Mutating a nanobody against a Mesorhizobium DUF6894 protein

The surface this nanobody covered, on a DUF6894 domain-containing protein from an unclassified Mesorhizobium, lay where strands and a loop met a helix. It combined phenylalanines and a methionine with several acidic side chains.

Target sequence: MALYYFHLDNNGTRFPDDGGTECQDVAAVRYEAISFLAEMTRNALPDGDDHKLVIVVRDGGGDLVFRASILFEVETGRLSAPPH

Starting nanobody: QLQLVESGGGLVQAGGSMRLSCAASGSISTGIMGWHRQAPGKQRELVAAIVRKFISYDDSVKGRFTISRDNTKNTVYLQMNSLKVEDTAVYYCARSDGDPVIPNYWGQGTQVTVSS

Predicted starting complex, target first:
């Protein structure tokens, strides 16, 4: 068991984790991070067009352990070329 | 129609402690619960937030304030220690479904006054 910090960035607004969570291993870290990201995404989607949520997990030493993101984009109207 | 009612505010000496409570009319287990404050002449600002097991504080209150909740009583708490005159504000309980700085529901507020 070690302490991990699950920091959320919601469309540029930071929600740092000041409490930390004990996890048994990296698989538990991944599960917690993805579950958190999914819950926040479900809650956030009705309020805007473009939305990016990023979760960054660091250990007690500040080292990156896991990072995931969800990007939601809306295109309106008719598109004549691929994006990119 | 979630209703939020704050209590516990009042007058306290600098260095003292105070605990705020926020009673919700419905479940608080799935949303972001937070405390915001508005000092005279300032914008309302997020002070502390809790979602799932995760907790976040504004830098100005870290180590002095503690947010907690009791899902069985639908109640959120803010324990405020080592209070400073700068902490004087109206404190609002809030619920957000997405962005913790943009709540969907607000309480009426409770005044906290810290005297030197």
């Amino acid at each position: 068991m070690a302490l991990y910090y699950f920091h959320l960035d919601n469309n540029g607004t930071r929600f740092p984790d000041d409490g930390g969570t004990e996890c048994q291993d990296v698989a538990a870290v991944r599960y917690e991070a993805i579950s958190f990201l999914a819950e926040m995404t479900r809650n956030a989607l009705p309020d805007g067009d473009d939305h990016k949520l990023v979760i960054v997990v660091r250990d007690g030493g500040g080292d990156l352990v896991f990072r995931a993101s969800i990007l939601f984009e809306v295109e309106t109207g008719r598109l004549s070329a691929p994006p990119h | 129609q979630l209703q939020l009612v704050e209590s516990g505010g009042g007058l306290v000496q600098a260095g003292g402690s105070m605990r705020l409570s926020c009673a919700a009319s419905g479940s608080i287990s799935t949303g972001i619960m937070g405390w915001h404050r508005q000092a005279p002449g300032k914008q309302r600002e997020l002070v502390a937030a809790i979602v799932r097991k995760f907790i976040s504080y504004d830098d100005s209150v870290k180590g002095r304030f503690t947010i907690s909740r009791d899902n069985t009583k639908n109640t959120v708490y803010l324990q405020m220690n080592s209070l400073k005159v700068e902490d004087t504000a109206v404190y609002y309980c809030a619920r957000s479904d997405g962005d913790p700085v943009i709540p969907n529901y607000w309480g009426q507020g409770t005044q906290v006054t810290v005297s030197s």

Every structure and binding effect here was computed by prediction, and none was measured. Numbering runs sequentially along each chain, without an antibody scheme. Mutated residues always belong to the binder, and the starting design served as the first running best.

1. This variant had arginine in place of Ile55 in CDR2 and asparagine in place of Ile102 in CDR3. Ile55 had shared a backbone hydrogen bond with target Asp18, while Ile102 had no lasting contact. The way I saw it, the pair was a predicted gain for binding, and both were kept. Arg55 only grazed target Phe15 and Pro16, and Asn102 found no steady partner. Binder Phe54 gained packing on target Phe15 and Asp17, and Lys53 traded its salt bridge with target Glu32 for a hydrogen bond to Thr21. CDR2 may have settled better, but neither mutation could be credited alone.

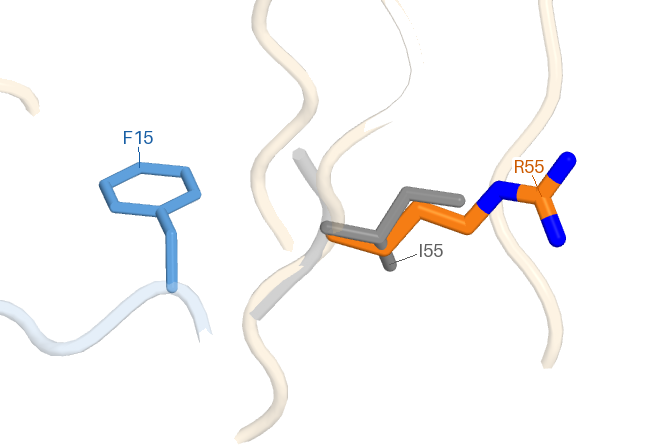
Arginine (orange) in place of Ile55 (gray) beside target Phe15 (blue), with the old binder overlaid on the new pose. These views use one predicted model apiece and draw its polar contacts as dashes; the text counts only contacts that most of the models share.

2. Next came leucine in place of Arg52 and threonine in place of Ser56, both in CDR2. Arg52 had rested on target Phe36 and paired with Glu39; Ser56 had touched target Phe15 and hydrogen-bonded to the Arg14 backbone. Relative to the running best, this was predicted to be neutral for binding, and it was dropped. Leu52 lay against target Glu39, Met40 and Asn43, while Thr56 preserved serine's contacts. New packing perhaps offset the lost salt bridge.

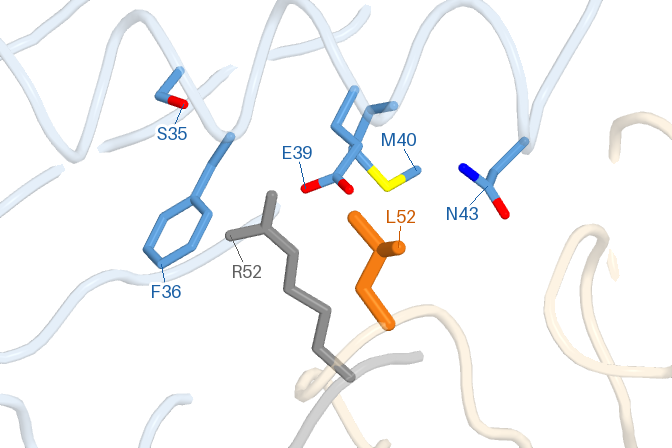
Leucine in place of Arg52, with target Phe36, Glu39, Met40 and Asn43.

3. Glutamine went in place of Lys53, a CDR2 residue that had hydrogen-bonded to target Thr21 and the Gly20 backbone. With this mutation, affinity was expected to decrease, so lysine stayed. Gln53 held no consistent contact, suggesting that lysine's reach or positive charge mattered on this acidic surface.

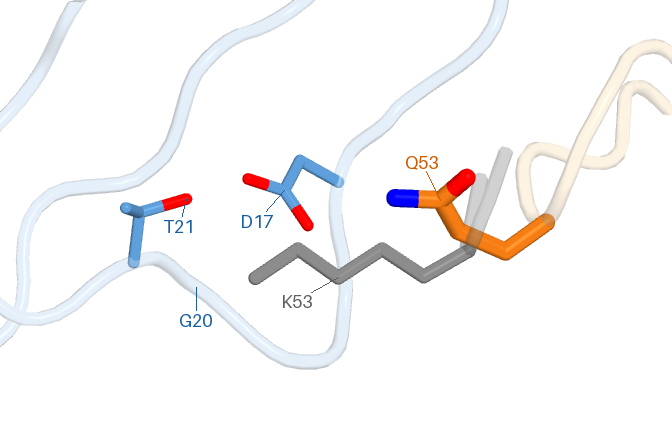
Glutamine in place of Lys53, with target Asp17, Gly20 and Thr21.

4. This variant put valine in place of Ile32 in CDR1 and isoleucine in place of Arg55. Ile32 had leaned on target Met40, and Arg55 had brushed target Phe15 and Pro16. Once both were made, the binder was modelled to grip more loosely than the running best. Val32 still reached target Met40 and Ile55 skimmed Pro16, but the bond from Lys53 to target Thr21 and the packing of Phe54 on target Asp17 disappeared. Partly undoing the first variant's rearrangement may have been the cost.

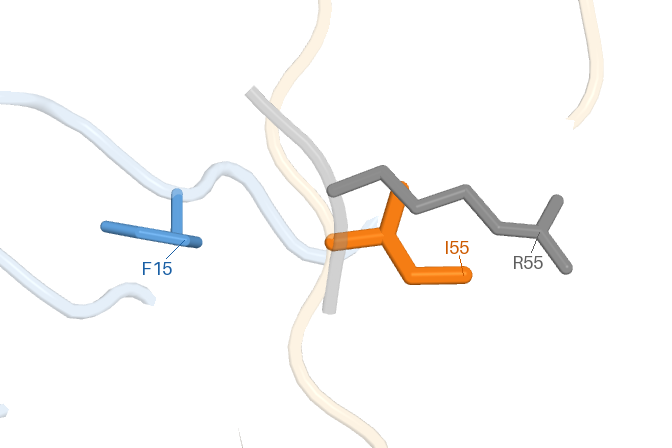
Isoleucine in place of Arg55, with target Phe15.

5. Isoleucine went in place of Arg52 and tryptophan in place of Phe54. Arg52 had engaged target Phe36 and Glu39, while Phe54 had sat among target Phe6, Phe15, Asp17 and Phe36. The variant gave a predicted affinity loss. The pose shifted, Ile52 touched target Glu39 without a salt bridge, Trp54 missed target Phe6, and binder Ala49 and Val51 left target Phe15. The larger ring may have fitted poorly, though it was not tested alone.

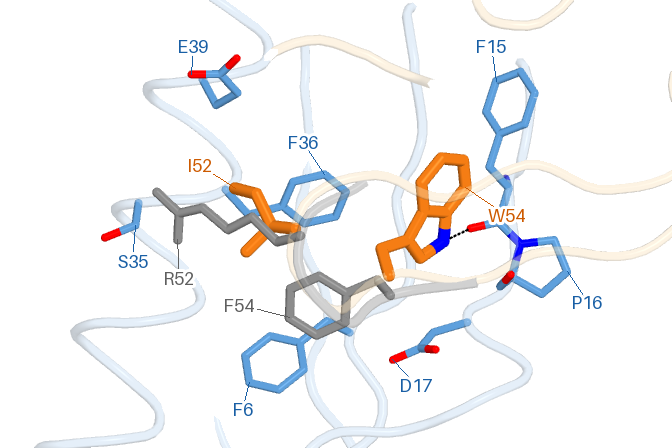
Tryptophan in place of Phe54 and isoleucine in place of Arg52 near target Phe6, Phe15, Phe36 and Glu39, with the old binder overlaid on the new pose.

6. In CDR1, lysine went in place of Thr30 and aspartate in place of Ile32. The Thr30 backbone had hydrogen-bonded to target Asn43, and Ile32 had covered target Met40. As I read it, this was a large predicted loss for binding. The binder could not be placed reliably, leaving no contacts to interpret. Putting a charge against nonpolar methionine was one plausible cause.

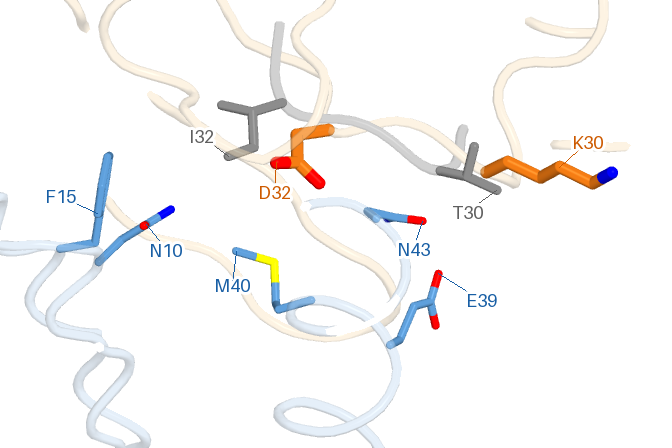
Aspartate in place of Ile32 and lysine in place of Thr30, with target Glu39, Met40 and Asn43.

7. This variant had leucine in place of Val51 in CDR2 and valine in place of Pro100 in CDR3. Val51 had packed against target Phe15 and Phe36, and Pro100 against target Thr13 and Phe15. Compared with the running best, the pair was predicted to be detrimental to binding. No trustworthy pose emerged, so crowding by leucine or a loop loosened by losing proline remained guesses.

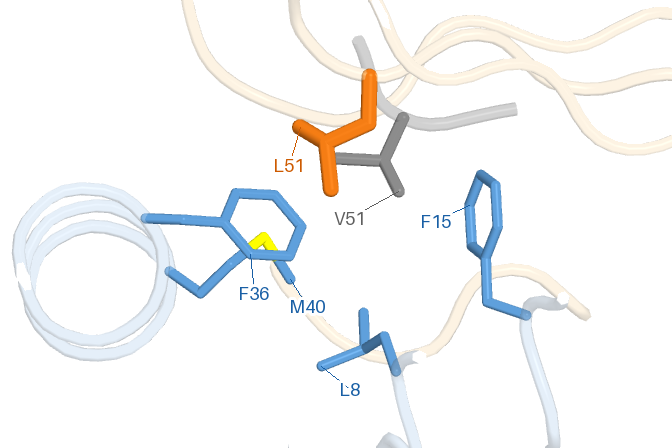
Leucine in place of Val51, with target Leu8, Phe15, Phe36 and Met40.

8. Histidine went in place of Asn104, a CDR3 residue that had just reached target Asp47. With that mutation, affinity was expected to stay put, and asparagine was retained. His104 packed against target Asp47 and hydrogen-bonded to it. At the rim, such a bond may have been worth little more than the bonds to water it replaced.

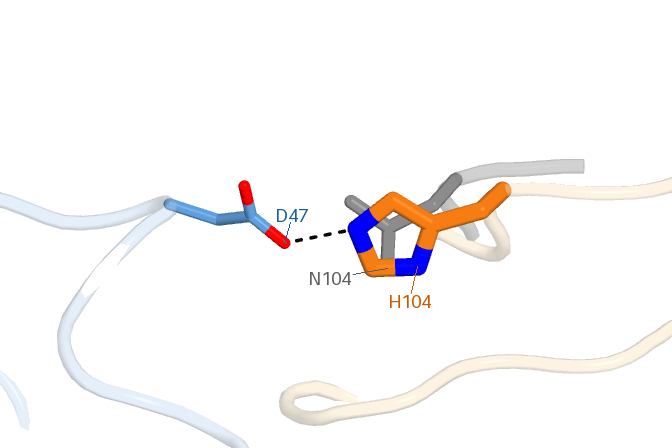
Histidine in place of Asn104, with target Asp47.

9. Arginine went in place of Asp97 in CDR3, which had shared a backbone hydrogen bond with target Ala44. Once this was made, the binder was predicted to grip more tightly, and it became the running best. Arg97 formed a salt bridge with target Asp47. Reversing a negative charge near an acidic residue probably supplied the benefit.

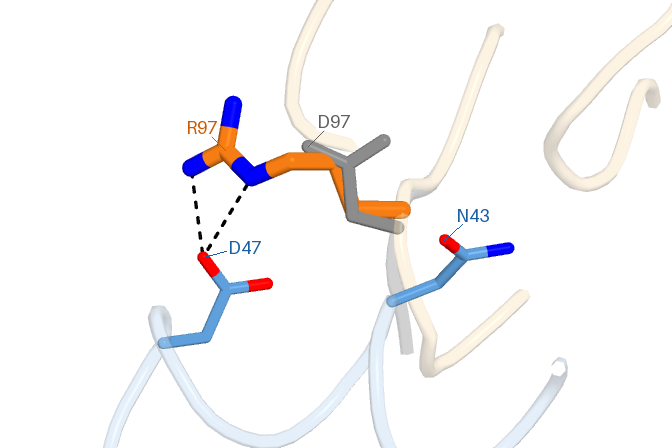
Arginine in place of Asp97, with target Asn43 and Asp47.

10. Arginine went in place of Val51, which had rested on target Phe15 and Phe36. The variant gave a computed loss of affinity. Arg51 kept both partners and added target Met40, but binder Phe54 lost target Phe15. A long, charged side chain likely suited this hydrophobic spot poorly despite touching more of it.

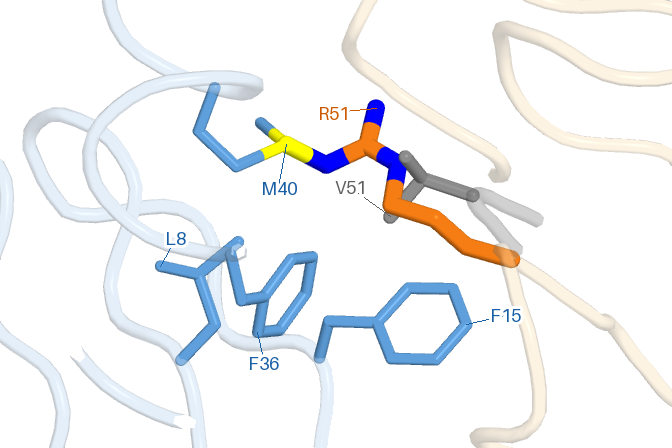
Arginine in place of Val51, with target Leu8, Phe15, Phe36 and Met40.

11. Here arginine in place of Val51 came with glycine in place of Val101 in CDR3. Val51 had contacted the same two target phenylalanines, and Val101 had grazed target Thr13. To my eye, the pair was a predicted loss for binding. Arg51 again reached target Met40, while Gly101 had no stable contact. Binder Arg97 lost its salt bridge to target Asp47, and Gly98 its bond to target Asn10, so glycine may have loosened CDR3 on top of arginine's poor fit.

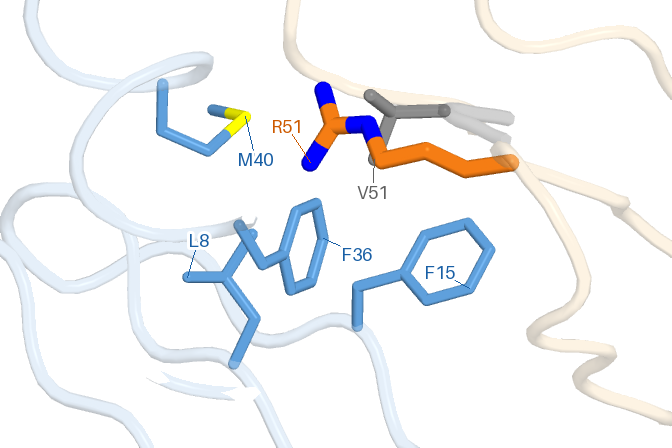
Arginine in place of Val51, beside target Leu8, Phe15, Phe36 and Met40.

12. Glutamine in place of Lys53 returned, now alongside Arg97. The lysine had still been hydrogen-bonded to target Gly20 and Thr21. Relative to the running best, the mutation was predicted to hurt binding. Gln53 only skimmed target Thr21 and Glu32, again suggesting that a shorter, neutral side chain could not do lysine's job.

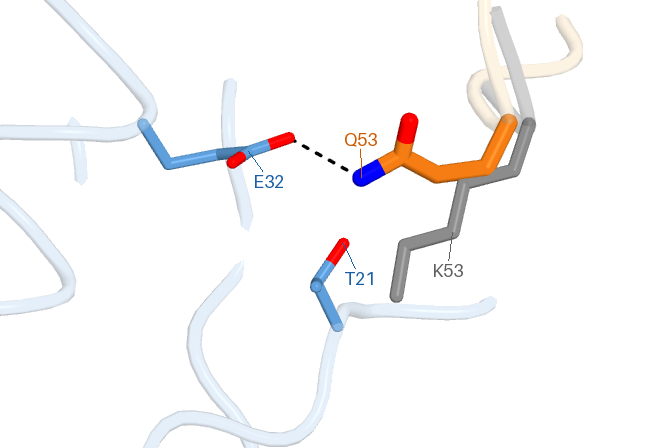
Glutamine in place of Lys53 near target Thr21 and Glu32, with the old binder overlaid on the new pose.

13. This variant had histidine in place of Phe54 and valine in place of Arg55. Phe54 had contacted target Phe6, Phe15, Asp17 and Phe36, while Arg55 had brushed target Arg14, Phe15 and Pro16. With these mutations, affinity was expected to increase greatly, and both were carried forward. His54 packed against target Phe6, Glu32 and Phe36 and hydrogen-bonded to Asp17 and Glu32. Val55 made a backbone hydrogen bond with target Asp18, and binder Thr30 and Gly31 engaged target Glu39. A polar ring plausibly suited this partly aromatic, partly acidic pocket, although its contribution could not be separated from valine's.

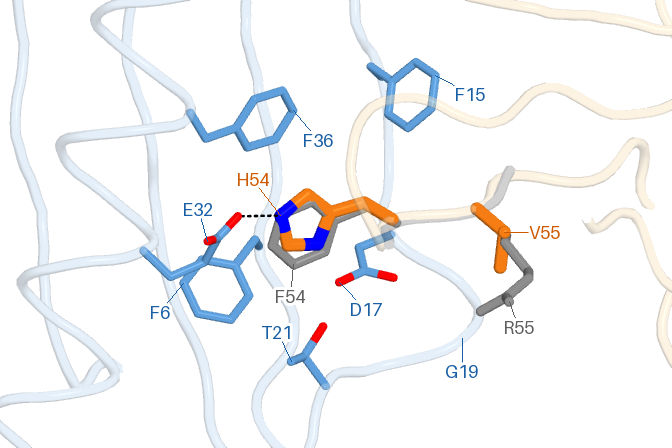
Histidine in place of Phe54 and valine in place of Arg55 near target Phe6, Asp17, Glu32 and Phe36, with the old binder overlaid on the new pose.

14. In CDR2, threonine went in place of Ile50 and asparagine in place of Tyr57. Ile50 had lightly touched target Phe15, and the Tyr57 backbone had bonded to target Asp18. Once both were made, the modelled grip was looser than that of the running best. Both positions kept those contacts, which left the result unexplained locally. His54 lost its bond to target Asp17, hinting at an indirect effect on loop shape.

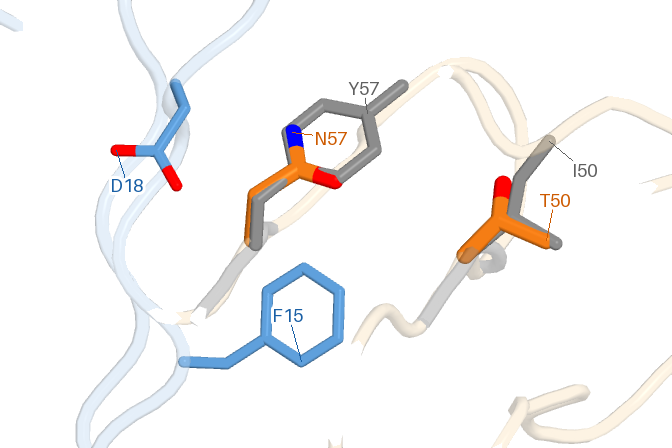
Asparagine in place of Tyr57 and threonine in place of Ile50, with target Phe15 and Asp18.

15. Arginine in place of Val51 was tried with His54 present, where valine had still sat on target Phe15 and Phe36. The variant gave a large predicted affinity loss. Arg51 added packing on target Met40 and salt bridges to Glu32 and Glu39, but binder Arg52 came off target Ser35 and Phe36, and Thr30 off target Glu39. The new arginine may have disturbed its neighbour while competing for the same acids.

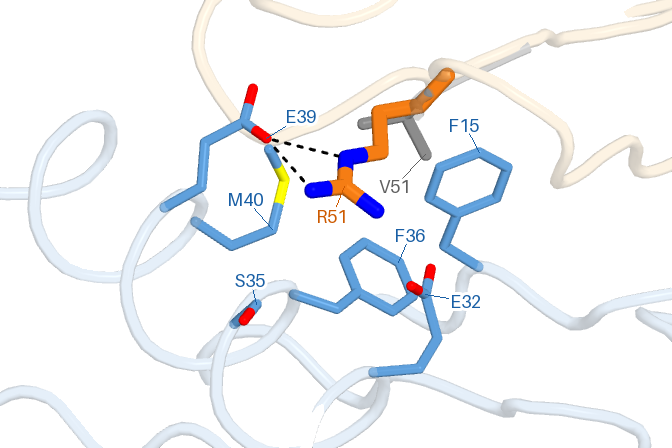
Arginine in place of Val51, with target Phe15, Glu32, Phe36, Glu39 and Met40.

16. Phenylalanine went in place of Gly31 in CDR1 and tryptophan in place of Pro100. The Gly31 backbone had bonded to target Glu39, and Pro100 had grazed target Phe15. The way I saw it, this was a predicted non-event for binding, and neither was kept. Trp100 spread across target Leu8, Asn10, Thr13, Arg14 and Phe15, but Phe31 merely brushed target Asn43 and His54 lost its bond to target Asp17. Gains and losses perhaps cancelled.

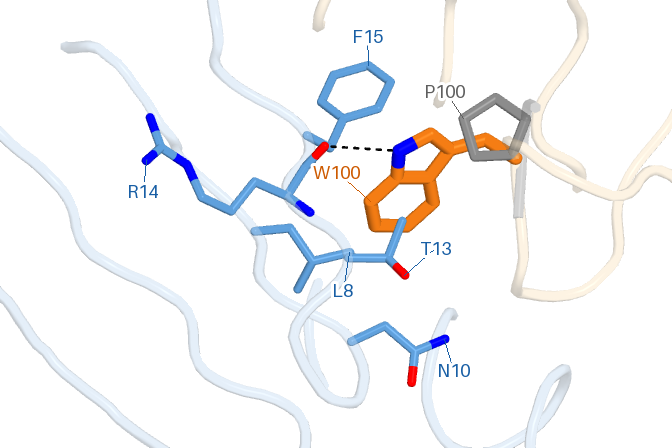
Tryptophan in place of Pro100, with target Leu8, Asn10, Thr13, Arg14 and Phe15.

17. This variant put phenylalanine in place of Val51 and tyrosine in place of Ser56. Val51 had touched target Phe15 and Phe36; Ser56 had touched target Phe15 and bonded to the Pro16 backbone. Against the running best, the pair was predicted to be severely detrimental to binding. Phe51 left target Phe15 for Glu39 and Met40, while Tyr56 reached as far as target Phe6, Leu8 and Phe36. Binder Ala49 lost target Phe15, and Thr30 and Gly31 lost target Glu39, suggesting that the bulk pushed existing contacts apart.

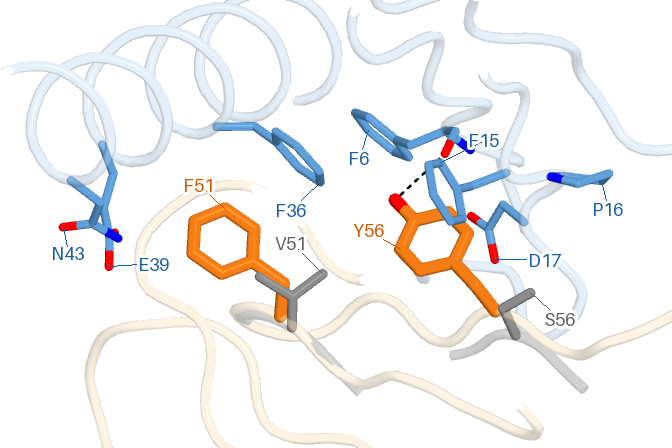
Tyrosine in place of Ser56 and phenylalanine in place of Val51, with target Phe6, Phe15, Pro16, Phe36 and Glu39.

18. Tyrosine went in place of Gly98 in CDR3, whose backbone had hydrogen-bonded to target Asn10. With this mutation, affinity was expected to hold steady, so glycine stayed. Tyr98 lay against target Asn43, Ala44 and Asp47 and bonded to Asp47. It apparently exchanged one peripheral attachment for another of similar value.

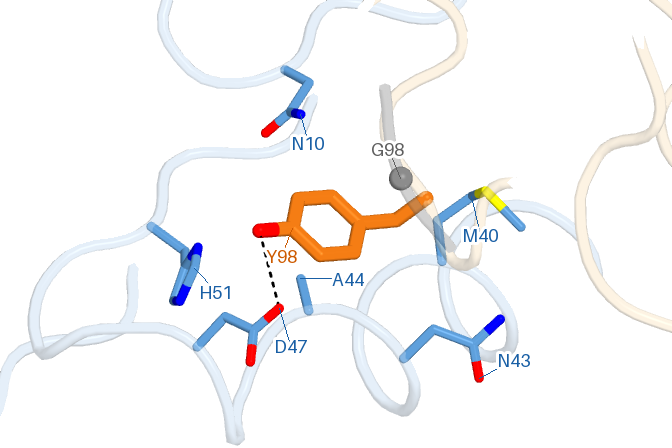
Tyrosine in place of Gly98, with target Asn10, Asn43, Ala44 and Asp47.

The overall best was variant 13: QLQLVESGGGLVQAGGSMRLSCAASGSISTGIMGWHRQAPGKQRELVAAIVRKHVSYDDSVKGRFTISRDNTKNTVYLQMNSLKVEDTAVYYCARSRGDPVNPNYWGQGTQVTVSS

It carried histidine in place of Phe54, valine in place of Ile55, arginine in place of Asp97 and asparagine in place of Ile102. Its interface was modelled with confidence, and its predicted binding was far better than the starting design's.

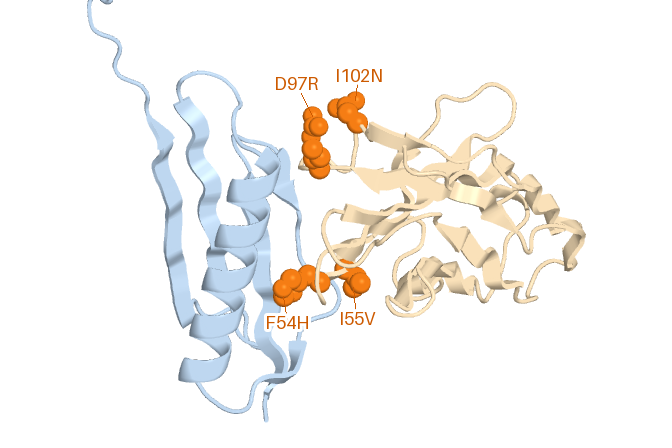
The whole final complex, with the target pale blue, the binder pale orange and side chains that differ from the start as orange spheres.

The predictions favored an interface carried by CDR2. That meant compact, nonpolar Val51 on target Phe15 and Phe36, and a hydrogen-bonding ring, His54, between target Asp17 and Glu32, introduced together with Val55. Positive Lys53 served target Thr21 and Glu32. Arg52 paired with target Glu32 and Glu39, although leucine was tolerated there in one double mutant. Small Ser56 and the backbones of Val55 and Tyr57 held the target's loop at Pro16 and Asp18, while hydrophobic Ile32 in CDR1 covered target Met40. In CDR3, arginine was favored over aspartate at position 97, though its salt bridge was not among the final design's steady contacts.

The predictions argued against enlarging binder Val51 or putting glutamine in place of Lys53 and, on the evidence of paired mutations only, against aspartate at binder position 32 or tryptophan at 54. Extra aromatic contacts from CDR3 brought no clear predicted gain, and added bulk in the centre was disfavored even when it created new salt bridges.